Recognition of a Shewanella DUF2057 protein by a nanobody

A histidine on a helix near the end of the target, a DUF2057 family protein from Shewanella, meets two loops of the starting nanobody at once. CDR1 hydrogen-bonds to it, while CDR3 rests against it.

Target sequence: MKAQHIVLYSILLLMASQVQGASLSVGDNLKIESINGQRVNAQEVELKEGIHMVALKFSDFYVINAEDSGWVRSEPLFTRVQIEQGEAVMLQTHPLHSEEEAQEFLEDPVVNLVSNKRADGRQMLMNQSQIVTHLLQGK

Starting binder sequence: QVQLVESGGGLVQVGGSLRLSCVVSGSITSLYIIGWYRQAPGKRREMVADITSGGITFYAGSVKGRFTISRDNAKKTSYLQMNNVKPEDTGVYYCRLLTLYDYWGQGTQVTVSS

In silico complex, binder last:
């Protein structure tokens, strides 16, 4: 094996290792419950490039006063994420400082989509009945 | 089929105003985000403004206070009112509709002349 072949194999291995799958992560008050119907329950997953149906759950803890505090949790919230090869996508809420702000967020849940490859944008989260309506109408 | 048609682009003087329209044709749900993105030559496409079905608006920092997004749900139309335009507002403006699926228009050119 000539030295040129060893260098070529090393370059190919480096290029192959640079061609990694995409990833999806979420902010601290979110959890990835499932991807394409498969339960994952994680803050970050590696995914293949392509389109994924993602179910998230919102959960955060708020102190109301010295005697009263509690969790705000959502039912599963769904979104469709298109991810490109080698892309890292993060879904996160804007800062939520109170139970009232969290409840307002959950009435019309819109998160920031932050990407290392595309312009940042907004991403809508849908409850189950909303996603079913979209699937029946938006084909 | 869902289609987005932008209109209202063109030439505008620095400090002037322009109104863009995006008409959605086809069957869509009542729950969607519609908005505007722009791309200047040699730059990445960037968000300009979004508006939710509930009327919540989001703006890029560079346009806040100068641009106003609105929507008419009955006409399935979004408007971007561009006031006090600057040379850096020059670019192709794309309408984006987000339901469960992501739809884009073909874009309309806005050119700010000094």
């Amino acid at each position: 094996m000539k030295a040129q072949h060893i260098v070529l194999y090393s370059i190919l291995l480096l290029m192959a290792s640079q061609v990694q799958g995409a990833s999806l992560s979420v902010g601290d008050n979110l959890k990835i419950e499932s991807i394409n119907g498969q339960r994952v329950n994680a803050q970050e997953v590696e995914l293949k490039e392509g389109i994924h149906m993602v179910a998230l759950k919102f959960s955060d803890f708020y102190v109301i006063n010295a005697e009263d505090s509690g969790w705000v949790r959502s039912e599963p919230l769904f979104t469709r994420v298109q991810i490109e090869q080698g892309e890292a996508v993060m879904l996160q809420t804007h800062p939520l400082h109170s139970e009232e702000e969290a409840q307002e967020f959950l009435e019309d849940p819109v998160v920031n989509l932050v990407s290392n490859k595309r312009a940042d944008g907004r991403q809508m989260l849908m409850n189950q009945s909303q996603i079913v309506t979209h699937l029946l109408q938006g084909k | 089929q869902v289609q987005l048609v932008e209109s209202g682009g063109g030439l505008v003087q620095v400090g002037g105003s322009l109104r863009l329209s995006c008409v959605v044709s086809g069957s869509i749900t009542s729950l969607y985000i519609i908005g505007w993105y722009r791309q200047a030559p040699g730059k990445r496409r960037e968000m300009v403004a979004d508006i939710t079905s509930g009327g919540i608006t989001f703006y890029a920092g560079s346009v806040k206070g100068r641009f106003t997004i609105s929507r008419d749900n009955a006409k399935k139309t979004s408007y971007l009112q561009m006031n006090n335009v600057k040379p850096e507002d020059t670019g192709v403006y794309y309408c984006r509709l987000l339901t469960l699926y992501d739809y884009w228009g073909q874009g309309t050119q806005v050119t700010v002349s000094s």

The histidine is target H134. The site also takes in a target strand running from G121 to M124 and an acidic stretch around D108, which faces the binder's CDR2. All structures here, and all gains, losses and neutral effects, are computed rather than measured. Each design is made from the best one so far, the incumbent, and compared with it.

The predicted effect of T52W, in CDR2, is strongly detrimental. The original threonine lies against target D108 and hydrogen-bonds to it. With tryptophan, the binder cannot be placed reliably on the target, so crowding by the large ring is only a plausible explanation. The starting design remains the incumbent.

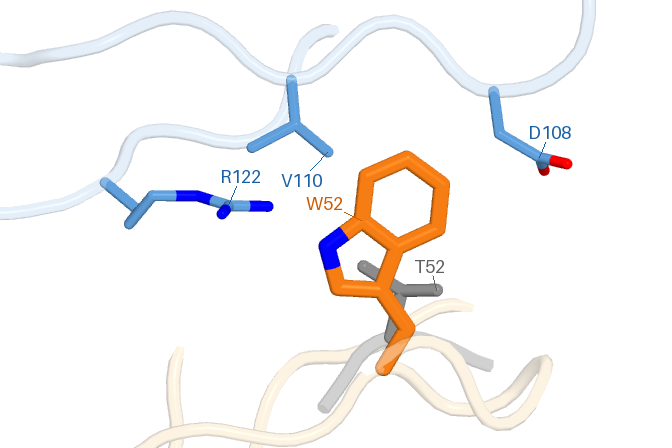
T52W is shown with the old side chain in gray, the new one in orange, and target D108, V110 and R122 in blue. Dashes in these pictures mark polar contacts in a single prediction; the text counts only contacts that most of the models share.

The I56R variant, edited in CDR2, is predicted to bind the target better. Isoleucine only grazes target D108, whereas arginine settles against it, and binder L31 gains contact with target M126. A long, positive side chain probably suits this acidic stretch. I56R is carried forward.

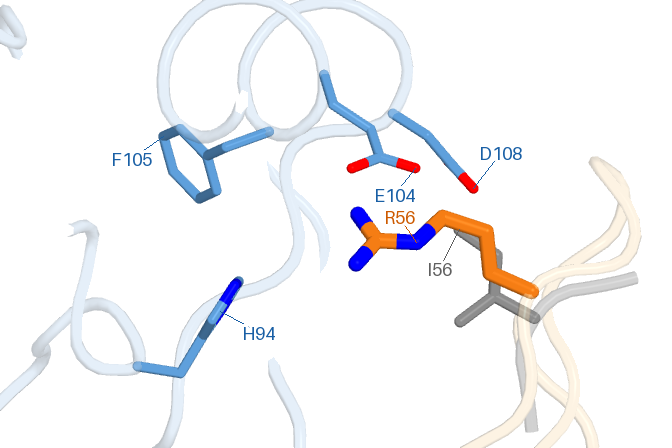
I56R is shown with target H94, E104, F105 and D108.

Put simply, Y32D+Y103W is expected to make the binder hold far less tightly. Y32, in CDR1, only brushes target M124, as Y103, in CDR3, does target K139. Yet the edited binder has no dependable modelled position. These faint contacts do not explain the loss, and the pair cannot show which edit causes it. Both are dropped.

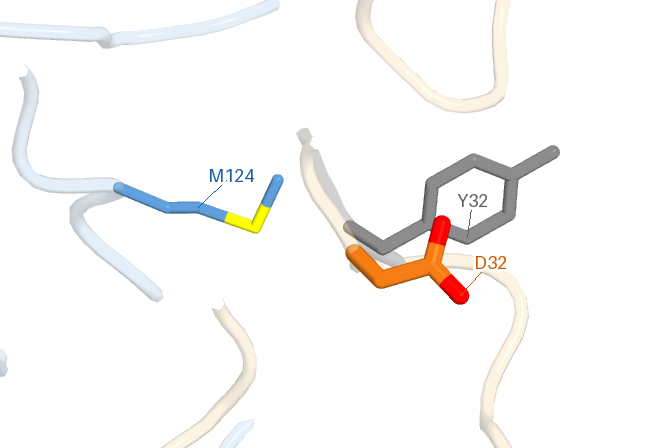
Y32D is shown with target M124.

Given L100F, in CDR3, the binder is predicted to bind far worse. Leucine nestles among target M53, R80, I131, H134 and L135, a largely nonpolar patch. Phenylalanine keeps most of these neighbors but loses L135, and binder L31 parts from target H134. The broad, flat ring may fit less well than a branched chain. Leucine stays.

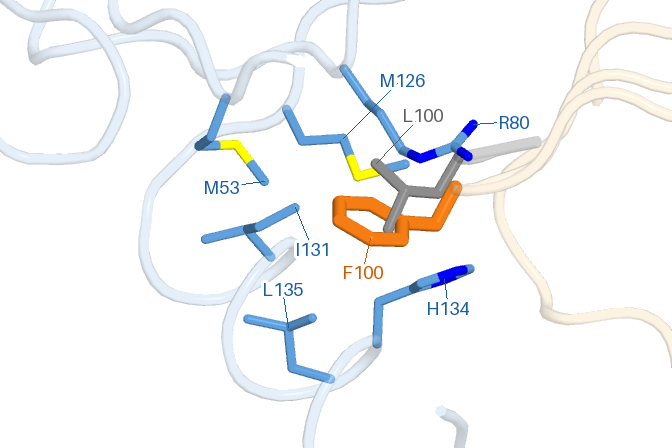
L100F is shown with target M53, R80, M126, I131, H134 and L135.

For L31D, in CDR1, the computed verdict is neutral. Aspartate gives up leucine's nonpolar contacts with target M124 and M126, but adds side-chain hydrogen bonds to Q130 and H134 while keeping the backbone bond to H134. The polar gains appear to offset the lost packing. The incumbent stands.

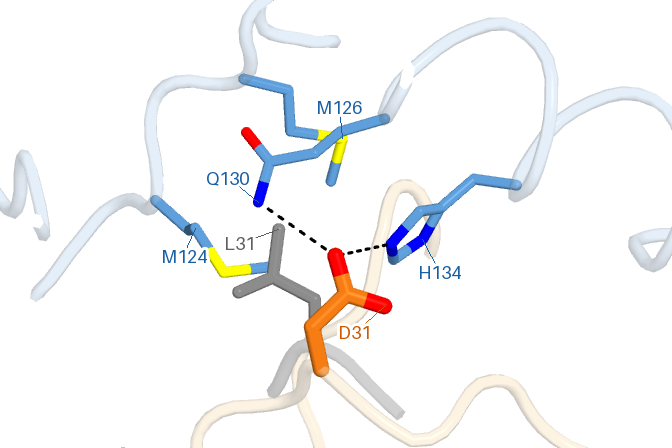
L31D is shown with target M124, M126, Q130 and H134.

The modelled effect of T29Y+G54Q is strongly detrimental. In CDR1, tyrosine reaches target M126 and T133 but forfeits threonine's hydrogen bond to H134 and its contact with Q137. Binder L31 also loses its hold on target M126 and H134. In CDR2, glutamine adds contact with target D108. Disturbance of CDR1 may be responsible, but the edits are not tested separately. Neither is kept.

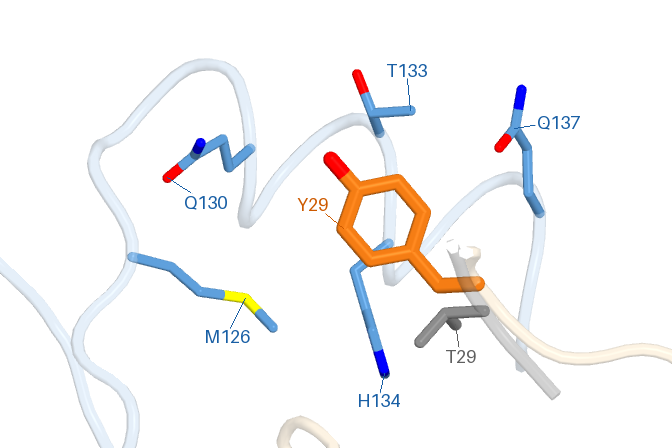
T29Y is shown with target M126, Q130, T133, H134 and Q137.

The I33V variant, edited in CDR1, is predicted to bind better. Valine, smaller by one carbon, keeps contact with target M124 and releases V110. CDR1 loses its hydrogen bonds to target H134, while binder R56 reaches target E104 and forms a salt bridge with E107. The smaller side chain may let the binder settle toward the acidic stretch. I33V joins I56R in the incumbent.

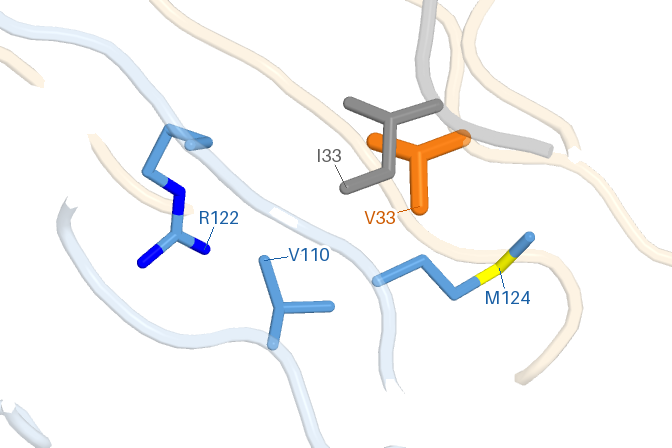
I33V is shown with target V110, R122 and M124.

In short, L31R is expected to loosen the binder's hold. Leucine lies against target M124, M126 and Q130. Arginine loses M126 but forms a salt bridge with target D108 and hydrogen bonds to Q130 and the backbones of P109 and L125. Meanwhile binder R56 loses its salt bridge with target E107, so the new bonds may come at a greater cost elsewhere. The edit is dropped.

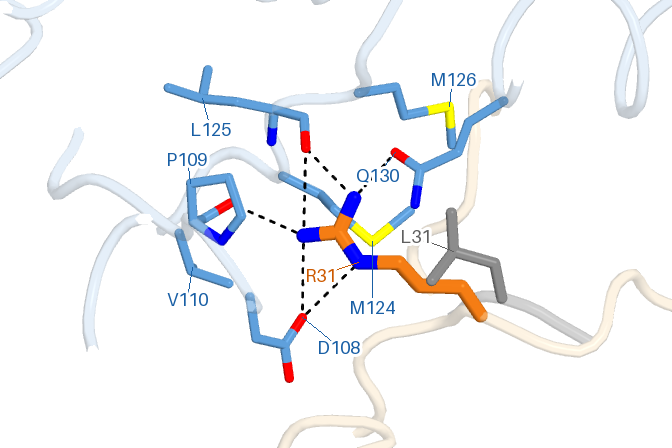
L31R is shown with target D108, P109, M124, L125, M126 and Q130.

If the binder is given L31W, it is predicted to bind far worse. Tryptophan retains target Q130 but loses both M124 and M126, and binder R56 loses salt bridges with target E107 and D108. Since aspartate is tolerated here in an earlier incumbent and arginine does poorly, size may matter more than polarity. L31 stays.

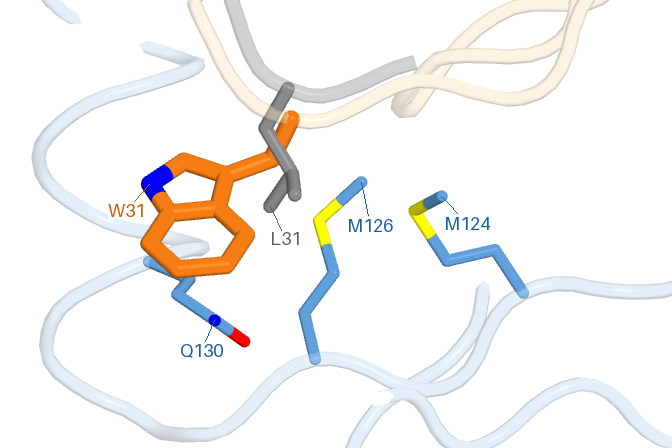
L31W is shown with target M124, M126 and Q130.

For G54R+L98H, the computed verdict is favorable. In CDR2, where glycine scarcely reaches target D108, arginine lies along E107 and D108 and hydrogen-bonds to the E107 backbone. In CDR3, histidine preserves leucine's contacts with target Q123 and M124 and adds hydrogen bonds to Q123 and the M124 backbone. Either edit or both could outweigh the loss of a salt bridge between binder D50 and target R122. Both enter the incumbent.

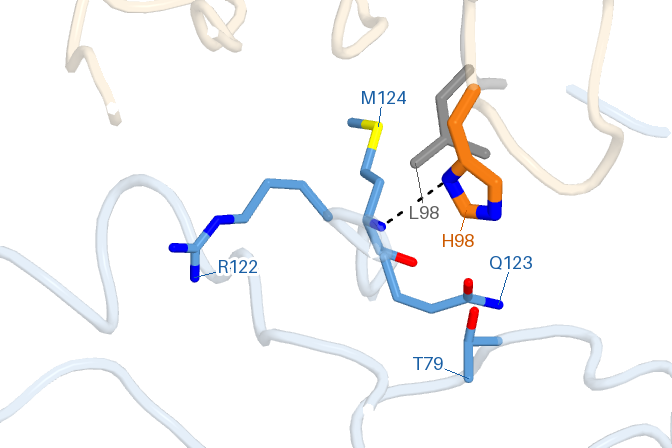
L98H is shown with target T79, R122, Q123 and M124.

The predicted effect of S53T, in CDR2, is neutral. Serine skims target D108, and threonine makes similarly faint contact with D108 and M124. Neighboring binder residues gain some contacts and lose others, and the added methyl group seems to find little to grip. Serine is retained.

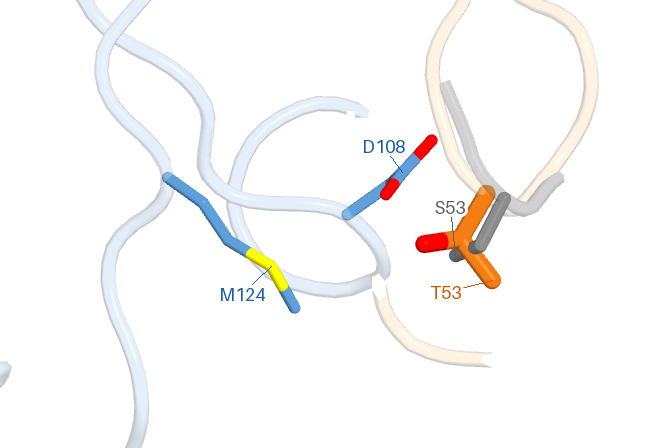
S53T is shown with target D108 and M124.

The L100S variant is expected to bind far worse. Serine hydrogen-bonds to target H134 through both side chain and backbone, but abandons leucine's packing against R80, M126, I131 and H134, along with a backbone bond to R80. A small polar group apparently cannot replace a well-fitted nonpolar one. The incumbent is unchanged.

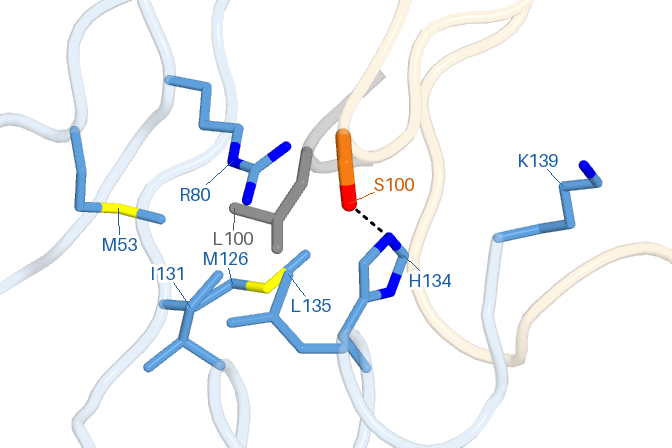
L100S is shown with target R80, M126, I131, H134 and L135.

Put simply, V33L+R54Y weakens predicted binding. Leucine trades valine's contact with target V110 for R122 and M124. Tyrosine still touches target D108, but lacks arginine's charge and its hydrogen bond to the E107 backbone. The salt bridge from binder R56 to target D108 also disappears. Either edit could account for the decline, and neither is kept.

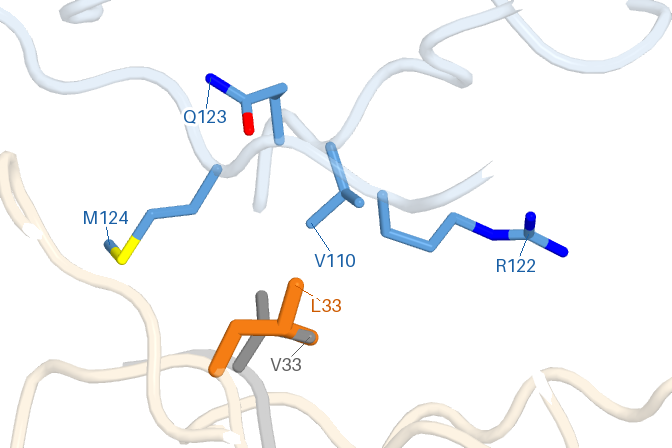
V33L is shown with target V110, R122, Q123 and M124.

Given H98E, the binder is predicted to bind worse. Glutamate makes the same kinds of contact as histidine with target Q123 and M124, so the local contacts do not explain the result. The cause may lie farther off, where binder R56 loses its salt bridge with target D108 and binder L31 leaves target M124. Histidine stays.

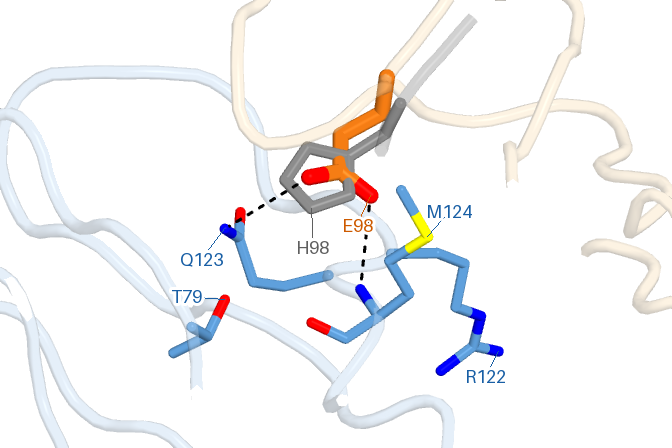
H98E is shown with target T79, R122, Q123 and M124.

For Y32H, the computed verdict is strongly unfavorable. Both rings make only glancing contact with target M124, yet binder R56 loses its packing and salt bridge with target D108. Tyrosine may support the shape of the binding loops, although the contacts cannot establish this. The edit is dropped.

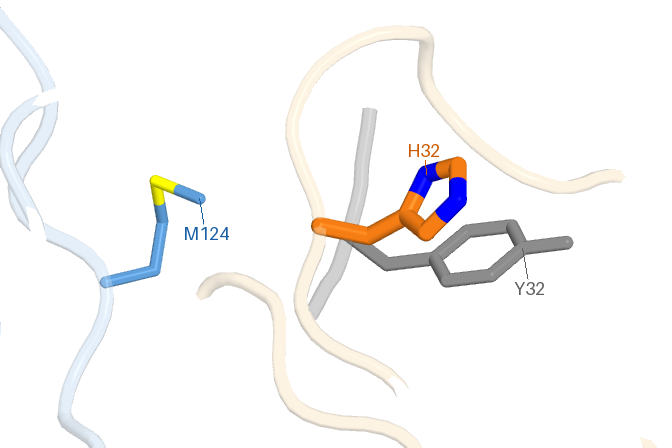
Y32H is shown with target M124.

The modelled effect of Y32I+R56G is strongly detrimental. Isoleucine, like tyrosine, hardly meets target M124. Glycine makes no lasting contact, giving up arginine's salt bridge with target D108 and its hydrogen bonds to the E104 and D108 backbones. That loss probably matters, but Y32H suggests that removing the tyrosine is costly in itself. Neither edit is kept.

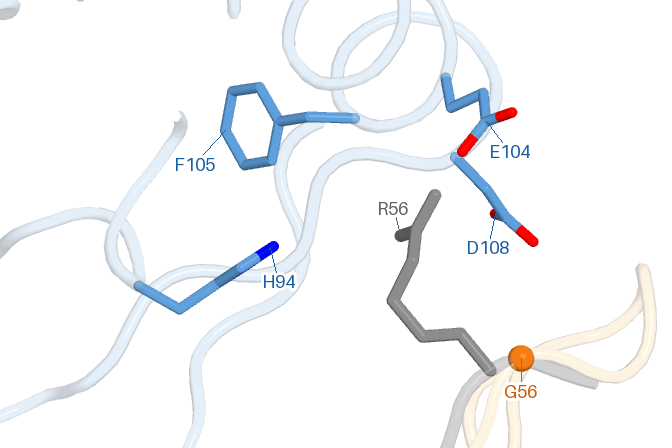
R56G is shown with target H94, E104, F105 and D108.

The best design overall carries I33V+G54R+I56R+L98H. It is predicted to bind far better than the starting nanobody, and its interface is modelled with confidence.

Final binder sequence: QVQLVESGGGLVQVGGSLRLSCVVSGSITSLYVIGWYRQAPGKRREMVADITSRGRTFYAGSVKGRFTISRDNAKKTSYLQMNNVKPEDTGVYYCRLHTLYDYWGQGTQVTVSS

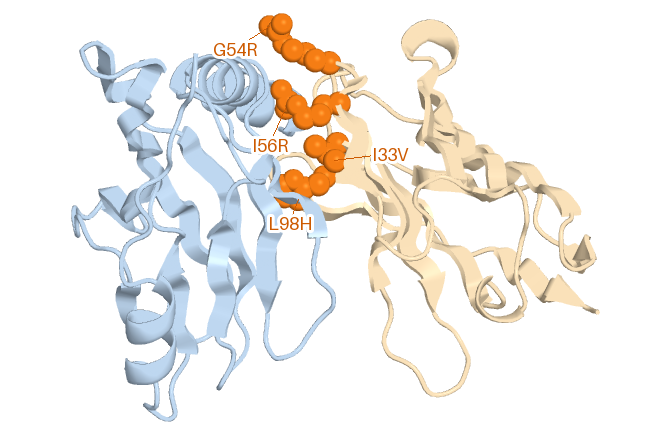
The final complex is shown with the target in pale blue, the binder in pale orange, and the side chains that differ from the start as orange spheres.

The predictions favor a binder that matches each part of this site with different chemistry. The target's acidic stretch, E104, E107 and D108, suits long, positive side chains in CDR2: arginine at binder position 56 and, on evidence from paired edits only, at 54, beside a small hydrogen-bonding threonine at 52. The target strand around Q123 and M124 offers both hydrogen bonds and packing, supplied by binder R96 and H98, with histidine preferred to glutamate at 98. The target patch around I131 and H134 favors leucine at binder position 100 over either an aromatic ring or a small polar group.

In CDR1, the predictions favor valine at 33, a modest side chain at 31, and tyrosine at 32 despite its faint contact with the target. They argue against bulky residues at 31, tryptophan at 52, and edits that cost R56 its salt bridges. A new hydrogen bond or salt bridge does not by itself promise stronger predicted binding, because what the rest of the interface gives up counts too.